# Fitting a nanobody to the strand and helix of a thioesterase

The site on this Sphingobacteriaceae thioesterase poses a problem of mixed chemistry. A strand, a helix and nearby loops place greasy side chains among charged ones and exposed backbone. A binder must cover the nonpolar patches without leaving polar groups buried and unpaired.

Target sequence: MFTKPHEVHLRWSDLDPNFHLRHSSYYDLASQHRMDMLNSYGLTTTVMQEQYFAPVLLREECIFHREIRADDKIHIRLGLKEVINEGTRWTLVHQFTNFNNKRMAELTVDISWLNLKTRRLARPLPEIVKALYNSIMSEIG

Starting nanobody: EVQLVESGGGLVQAGESLRLSCAASGSISKNAVMGWYRQPPGKQREGVAAIFGESDTSYAESVKGRFAISKANAKNTVYLQMNSLRPEDTAVYYCKVHQGMTGYWGQGTQVTVSS

Co-folded model of the target and the binder:
């Protein structure tokens, strides 16, 4: 289950010499979408700094099904596939689709919520992260 | 694989209480995230309460102070105590457990609050 589609506009700098979306650009677009999502729920970098926690990226994987071309209209949908370790580790999936809902790529990340003072898992989980979980689950539910 | 069965719903008057139960048929890790969700008539499903592992909880603002989530690990059961019920709490209530690649959902139990 995924969020509603969010339209992504490709920049010229995102393209390779054949005018397709460069493989590295998928990760940048996904990262920006995650940050936009966090900001939309009030989880800004200022809040993270004030409360001494951050999401740390542990692993990224992208599966490419179809090439994305310069003039394609692309949507990203976000899914929350796995939540373990009392909510401190999340697996997020980004589904890239075109106007006809054809699956172009799937990008999966594993993150952990880290306590910045101790450099260990953020236990207890910050209140705003718990609220984020409920909000995401309401949207994708 | 885990199967979830909700119970305890019904018809009540505004101001009354209900306790929902969600029994799991499979093993649930004490580290799992468990929650209650509801779907009001004609609306999208929304989050109500979640418990993160043993004791960390989170609530929707509309139910904070009125609802309480808890669990009994020995019974593989999660509960939702609903106090001071209002007509706007009328919904199908769903239990969810998140401990694998994809979360597991119950079938839902109807709660109807009349004025």
């Amino acid at each position: 289950m995924f969020t509603k589609p969010h339209e992504v506009h490709l920049r010229w700098s995102d393209l390779d010499p054949n005018f397709h979306l460069r493989h590295s650009s998928y990760y940048d677009l996904a990262s920006q979408h995650r940050m936009d999502m966090l900001n939309s729920y009030g989880l800004t970098t200022t809040v993270m700094q004030e409360q001494y926690f951050a999401p740390v990226l542990l692993r990224e994987e992208c599966i490419f099904h179809r090439e994305i071309r310069a003039d394609d209209k692309i949507h990203i949908r976000l899914g929350l596939k796995e939540v373990i370790n009392e909510g401190t580790r999340w697996t997020l999936v980004h589904q890239f689709t075109n106007f006809n809902n054809k699956r172009m790529a799937e990008l999966t990340v594993d993150i952990s919520w880290l306590n910045l003072k101790t450099r260990r898992l953020a236990r207890p989980l910050p209140e705003i992260v718990k609220a984020l979980y409920n909000s995401i689950m309401s949207e994708i539910g | 694989e885990v199967q979830l069965v909700e119970s305890g719903g019904g018809l009540v008057q505004a101001g009354e209480s209900l306790r929902l139960s969600c029994a799991a048929s499979g093993s649930i890790s004490k580290n799992a995230v468990m929650g209650w969700y509801r779907q009001p008539p004609g609306k999208q499903r929304e989050g109500v309460a979640a418990i993160f592992g043993e004791s960390d909880t989170s609530y929707a603002e509309s139910v904070k102070g009125r609802f309480a989530i808890s669990k009994a690990n020995a019974k593989n059961t999660v509960y939702l105590q609903m106090n001071s019920l209002r007509p706007e709490d009328t919904a199908v209530y769903y239990c969810k457990v998140h401990q694998g690649m994809t979360g597991y959902w119950g079938q839902g139990t109807q709660v109807t609050v009349s004025s």

Numbering runs sequentially along each chain, not by an antibody scheme, and CDR1 to CDR3 are the nanobody's binding loops. All structures and binding changes here are computed, not measured. Each variant is made from the running best and compared with it. Changes are always to the binder, and target residues are marked as such.

## 1. Positions 52, 99 and 100

Binder Phe52 in CDR2 rests on target Leu125, Lys130 and Tyr133, while CDR3's Gln99 and Gly100 only graze the strand. What follows from changing phenylalanine 52 to glutamate, glutamine 99 to isoleucine and glycine 100 to tyrosine?

Result: The variant is predicted to bind far worse, with no reliable pose. A charge on a greasy patch could be costly, but the three effects cannot be separated.

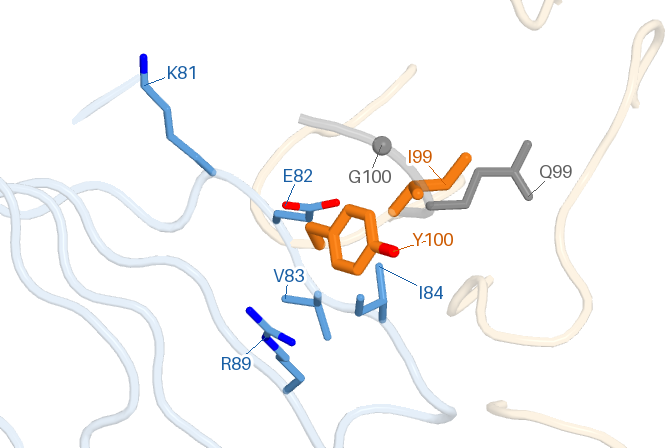
Tyr100 and Ile99 overlaid on the starting pose near target Lys81 to Ile84, with old side chains gray, new ones orange and target residues blue. Here and below, any dashes link polar atoms that lie close in one sampled model; some don't hold up in repeat predictions, and the text doesn't count them.

## 2. Positions 52, 54 and 58

Also in CDR2, Glu54 brushes target Glu86, and Ser58 lies against target Lys130 and hydrogen-bonds to Asn134. How does the binder fare on changing phenylalanine 52 to tyrosine, glutamate 54 to asparagine and serine 58 to leucine?

Result: A much weaker binder is expected, and its placement is uncertain. Leucine cannot make serine's hydrogen bond, though the other changes may contribute.

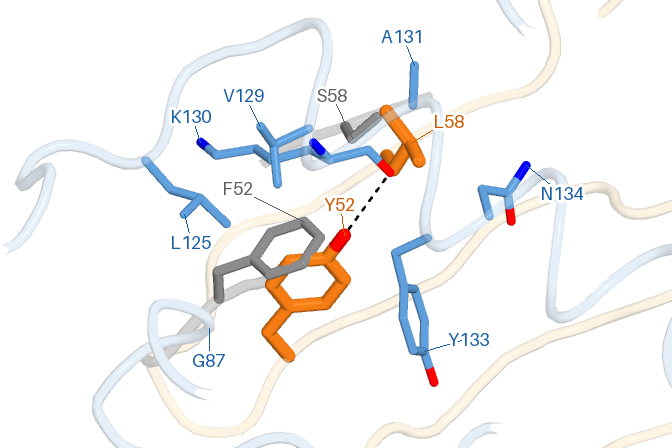
Phenylalanine 52 to tyrosine and serine 58 to leucine, near target Lys130, Tyr133 and Asn134.

## 3. Positions 57, 96 and 101

Thr57 makes a backbone hydrogen bond to target Lys130, Lys96 touches target Met137, and Met101 touches target Lys81. What about threonine 57 to glutamate, lysine 96 to tryptophan and methionine 101 to glutamine?

Result: The set is predicted to be neutral. Glu57 keeps the backbone bond, Trp96 packs against and hydrogen-bonds to target Tyr133, and Gln101 makes only glancing contact. Gains and losses may cancel.

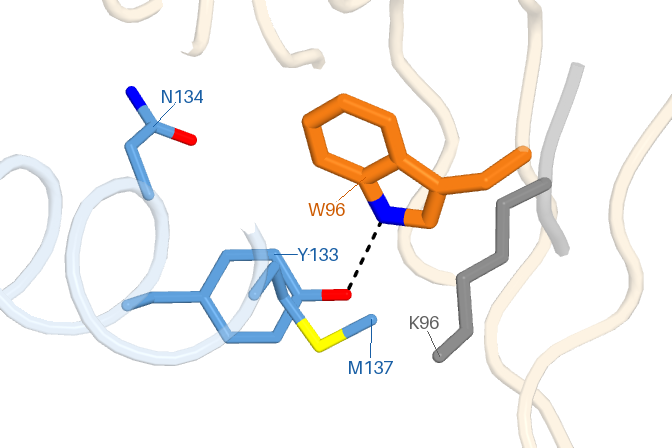
Lysine 96 to tryptophan, beside target Tyr133, Asn134 and Met137.

## 4. Position 58

Ser58 offers its hydroxyl to Asn134 on the target helix. What does serine 58 to alanine do?

Result: The change is expected to hurt, and no dependable pose emerges. Alanine removes just the hydroxyl, which suggests that this hydrogen bond helps seat CDR2.

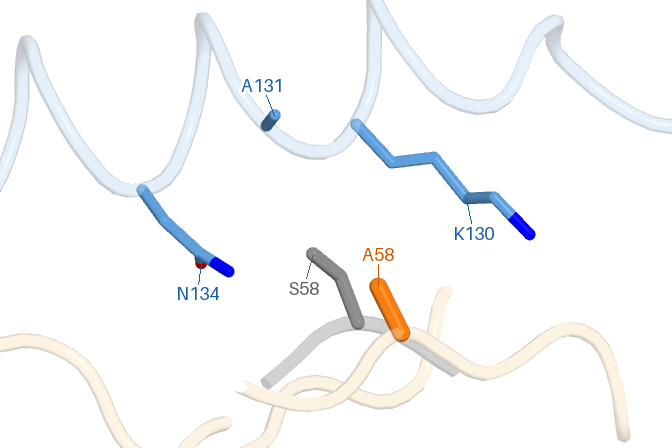
Serine 58 to alanine, near target Lys130, Ala131 and Asn134.

## 5. Positions 53, 54 and 58

Gly53 and Glu54 lie just within reach of target Glu86, and Ser58 bonds to target Asn134. What happens with glycine 53 to leucine, glutamate 54 to glutamine and serine 58 to alanine?

Result: Binding is predicted to be worse, again without a trustworthy pose. Ala58 alone has that effect, so little can be learned about the other two.

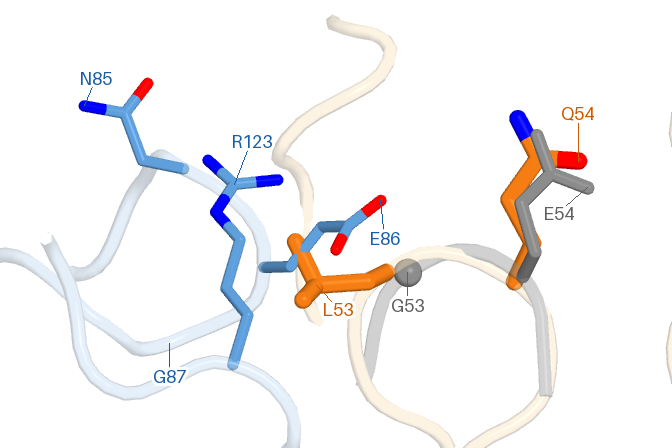
Leu53 and Gln54 overlaid on the starting pose near target Asn85, Glu86 and Gly87.

## 6. Position 58

Ser58 sits between target Lys130 and Asn134. How does serine 58 to glutamate compare?

Result: It is predicted to be deleterious, leaving the pose unresolved. Glutamate might in principle pair with the lysine, but alanine, leucine and glutamate together suggest a spot that needs something both short and polar.

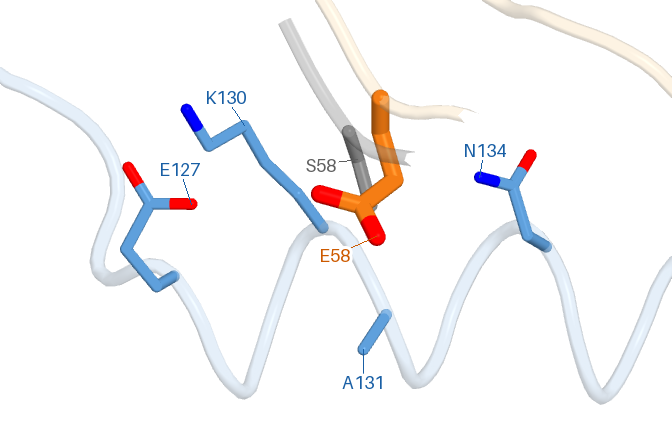
Serine 58 to glutamate, near target Glu127, Lys130 and Asn134.

## 7. Positions 54, 56 and 102

Glu54 skims target Glu86, Asp56 lies on target Pro124 and Lys130, and Thr102 pairs its backbone with that of target Lys81. What comes of glutamate 54 to alanine, aspartate 56 to threonine and threonine 102 to arginine?

Result: This variant is expected to be a far stronger binder and becomes the running best, carrying all three changes forward. The pose shifts. Ala54 makes a backbone hydrogen bond to target Glu86, which Thr56 engages through backbone, hydroxyl and packing. Arg102 has no lasting contact. Binder Asn31 moves from target Glu86 to Ile84, and Phe52 gains target Val83 and Glu86.

Removing two negative charges plausibly lets CDR2 close around the target's glutamate, although no single change can be credited.

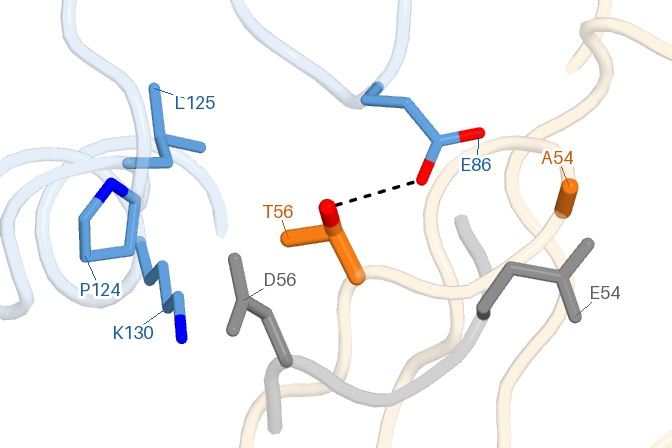
Aspartate 56 to threonine and glutamate 54 to alanine, with target Glu86, Pro124, Leu125 and Lys130.

## 8. Position 100

In the new pose, Gly100 makes the backbone-to-backbone hydrogen bond with target Lys81. What is the effect of glycine 100 to phenylalanine?

Result: Weaker binding is expected. Phe100 merely brushes target Lys81 and Glu82, the backbone bond passes to binder Met101, and binder His98 stops packing on target Tyr133. The ring seems to disturb the loop while covering little.

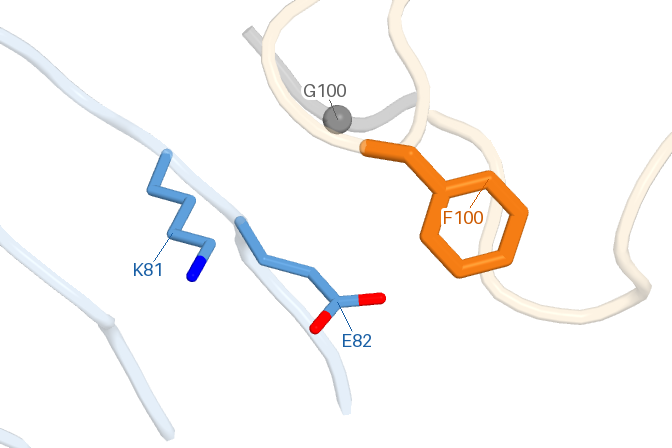
Glycine 100 to phenylalanine, beside target Lys81 and Glu82.

## 9. Position 56

Thr56 both packs on target Glu86 and hydrogen-bonds to it. What happens on changing threonine 56 to asparagine?

Result: The change is predicted to be strongly deleterious. Asn56 bonds instead to the backbone of target Glu86 and to Lys130, and neighboring binder Ser55 loses its own hydrogen bonds to Glu86. Polarity alone appears insufficient: threonine's compact shape and hydroxyl probably organize this loop.

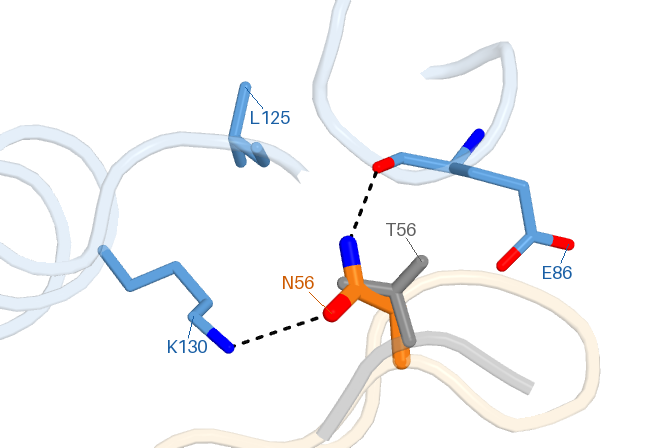
Threonine 56 to asparagine, with target Glu86, Leu125 and Lys130.

## 10. Position 100

Gly100 meets target Lys81 through its backbone. How does glycine 100 to leucine fare?

Result: The variant is predicted to bind worse. Leu100 keeps the bond and Met101 adds one, but His98 again loses its packing on target Tyr133. Keeping the backbone bond is apparently not enough.

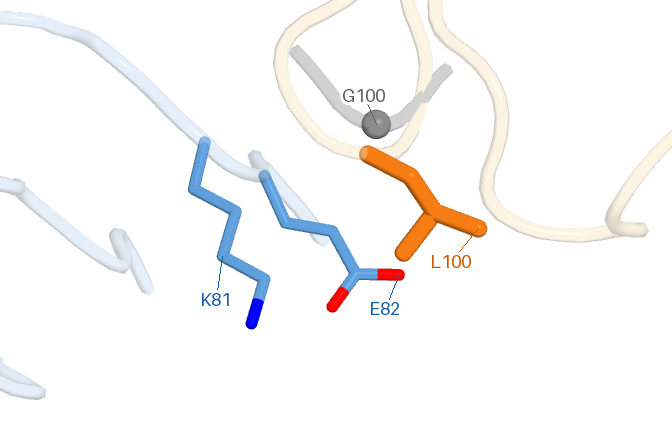
Glycine 100 to leucine, beside target Lys81 and Glu82.

## 11. Position 101

Met101 in CDR3 now nestles among target Phe2, Gly79, Lys81 and Val93. What does methionine 101 to leucine do?

Result: It is expected to help, and Leu101 joins the running best. Leucine keeps all those partners and adds a backbone-to-backbone hydrogen bond with target Met1, although a salt bridge from binder Lys64 to target Glu127 disappears. Being less flexible than methionine, leucine may settle more readily into this mostly nonpolar patch.

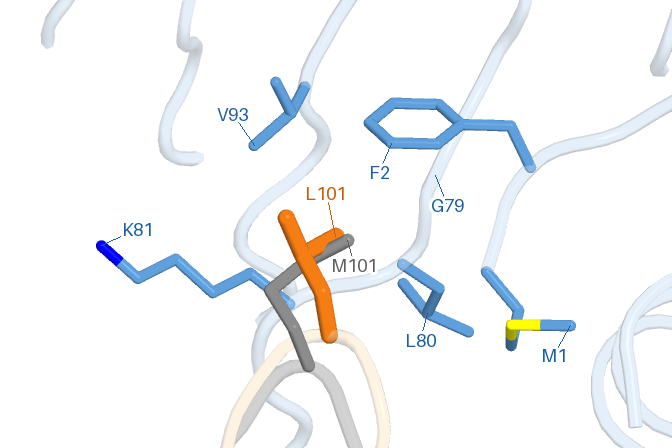
Methionine 101 to leucine, among target Met1, Phe2, Gly79, Lys81 and Val93.

## 12. Positions 56, 98 and 101

Thr56 holds target Glu86, and Leu101 covers the patch by target Phe2. His98 packs on target Leu80, Tyr133 and Met137, hydrogen-bonding to the Leu80 backbone and to Tyr133. What about threonine 56 to arginine, histidine 98 to asparagine and leucine 101 to phenylalanine?

Result: Far worse binding is predicted, with no convincing pose. Three well-connected residues change at once, and any of them could be responsible.

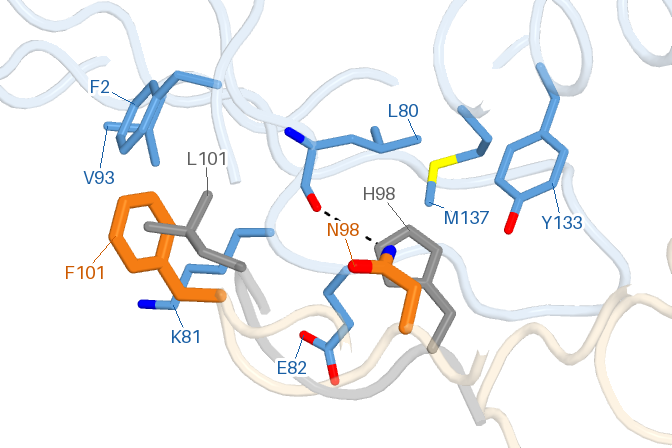
Leucine 101 to phenylalanine and histidine 98 to asparagine, near target Phe2, Leu80, Tyr133 and Met137.

## 13. Positions 54, 57 and 96

Ala54 and Thr57 make backbone bonds to target Glu86 and Lys130 respectively, while Lys96 grazes target Met137 and Gly141. What follows from alanine 54 to histidine, threonine 57 to leucine and lysine 96 to tyrosine?

Result: Together they are expected to hurt. Both backbone bonds survive, Tyr96 lightly touches target Tyr133, and the Lys64 salt bridge returns. The contacts do not explain the decline.

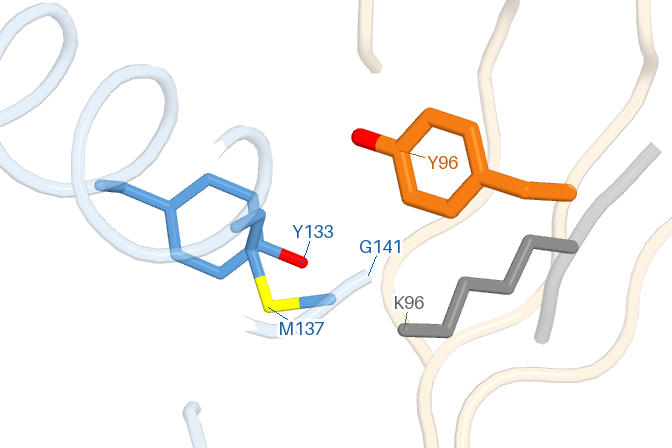
Lysine 96 to tyrosine, near target Tyr133, Met137 and Gly141.

## 14. Positions 55, 98 and 102

Ser55 hydrogen-bonds to target Glu86, His98 links target Leu80 and Tyr133, and Arg102 just reaches target Met1. How does the binder respond to serine 55 to tyrosine, histidine 98 to valine and arginine 102 to leucine?

Result: It is expected to be a much weaker binder. Tyr55 packs on Glu86 and keeps the backbone bond but loses the side-chain one. Val98 touches target Met1 and Met137 without hydrogen bonding, and Leu102 stays peripheral. The lost polar links at 55 and 98 are likely causes, though neither is isolated.

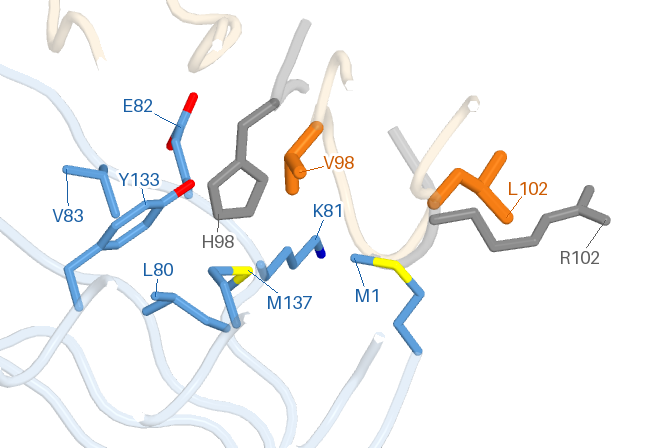
Histidine 98 to valine and arginine 102 to leucine, with target Met1, Leu80, Tyr133 and Met137.

## 15. Positions 96, 100 and 101

Lys96 skims target Met137, Gly100 bonds to target Lys81, and Leu101 reaches target Phe2 and Val93. What of lysine 96 to leucine, glycine 100 to phenylalanine and leucine 101 to isoleucine?

Result: The combination is predicted to be deleterious. Leu96 packs on Met137, but Phe100 loses the backbone bond and Ile101 retains only Lys81. Phe100 is unfavorable by itself, so isoleucine's share remains uncertain.

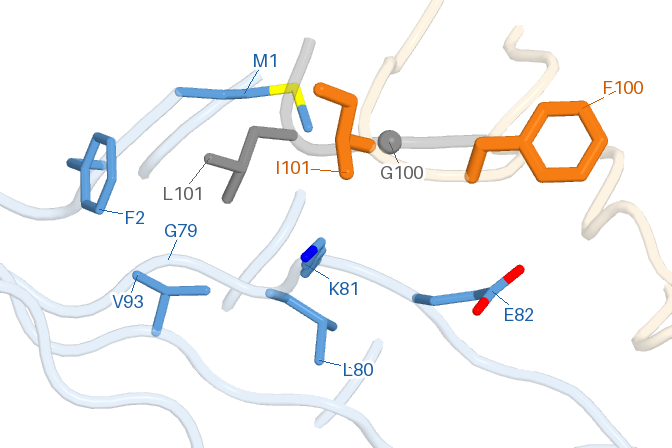
Leucine 101 to isoleucine and glycine 100 to phenylalanine, with target Phe2, Lys81, Glu82 and Val93.

## 16. Position 100

Gly100 lies along the target strand at Lys81. What does glycine 100 to tyrosine do alone?

Result: The variant is predicted to bind worse. The backbone bond persists and binder Leu101 even gains target Leu80, so the contacts offer no clear cause. With phenylalanine and leucine also unfavorable, the loop may need glycine's small size or backbone freedom.

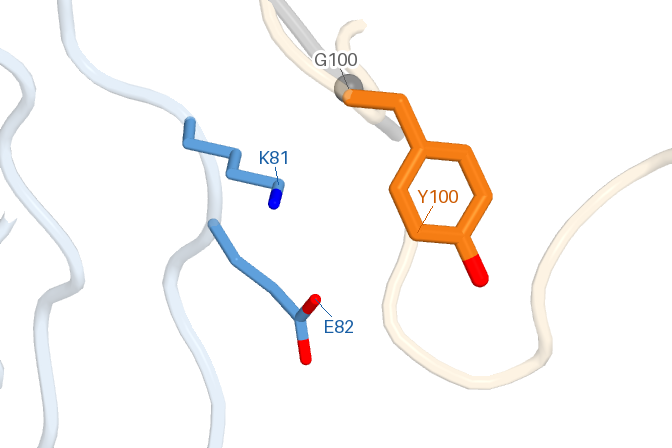
Glycine 100 to tyrosine, beside target Lys81 and Glu82.

## 17. Position 101

Leu101 touches target Phe2, Gly79 and Val93 as well as the positively charged Lys81. What happens with leucine 101 to aspartate?

Result: This change is expected to hurt. Asp101 packs only on Lys81, and the backbone bonds to target Met1 and from Gly100 to Lys81 are lost. A short carboxylate probably cannot replace the nonpolar packing, even beside a lysine.

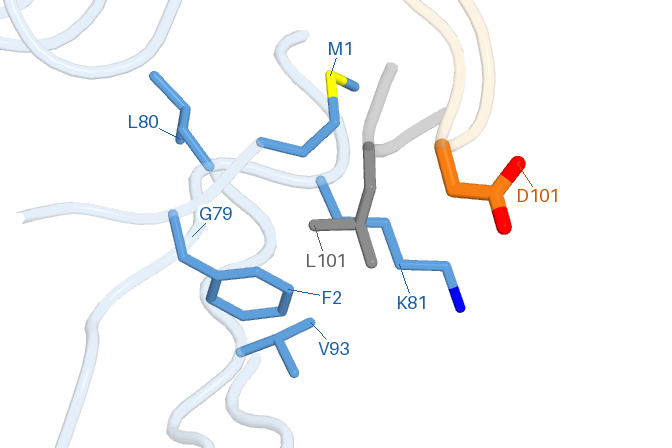
Leucine 101 to aspartate, near target Met1, Phe2, Lys81 and Val93.

## What this target wants

The overall best is variant 11, with Ala54, Thr56, Leu101 and Arg102. It has a confidently modelled interface and is predicted to bind far better than the start.

Final nanobody: EVQLVESGGGLVQAGESLRLSCAASGSISKNAVMGWYRQPPGKQREGVAAIFGASTTSYAESVKGRFAISKANAKNTVYLQMNSLRPEDTAVYYCKVHQGLRGYWGQGTQVTVSS

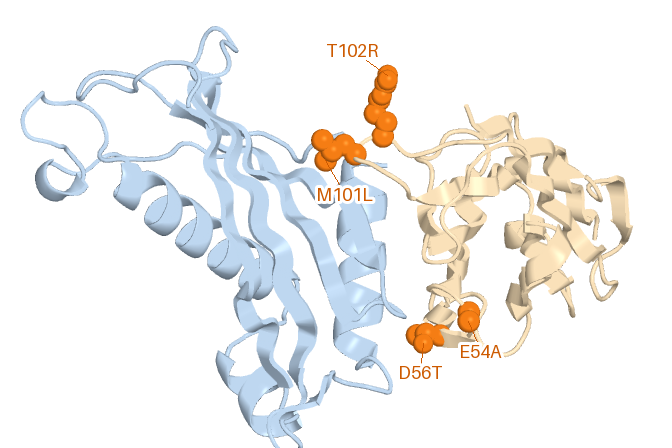
The final complex, with the target pale blue, the binder pale orange and the changed side chains as orange spheres.

In CDR2, the predictions favor small, uncharged residues around target Glu86: Ala54, with hydroxyls at Ser55 and Thr56. They also favor Ser58 facing target Asn134. Binder Phe52 supplies a ring against target Val83 and Tyr133, though it is never changed alone.

In CDR3, they favor glycine at 100 beside the target's Lys81 backbone and leucine at 101 against target Phe2 and Val93. His98, also never changed alone, appears to suit the junction of strand and helix by both packing and hydrogen bonding.

The predictions argue against bulk at 100, aspartate at 101, asparagine at 56, alanine or glutamate at 58, and probably acidic residues near target Glu86. Extra contacts are no guarantee: the salt bridge from binder Lys64 to target Glu127 returns in several variants expected to bind worse.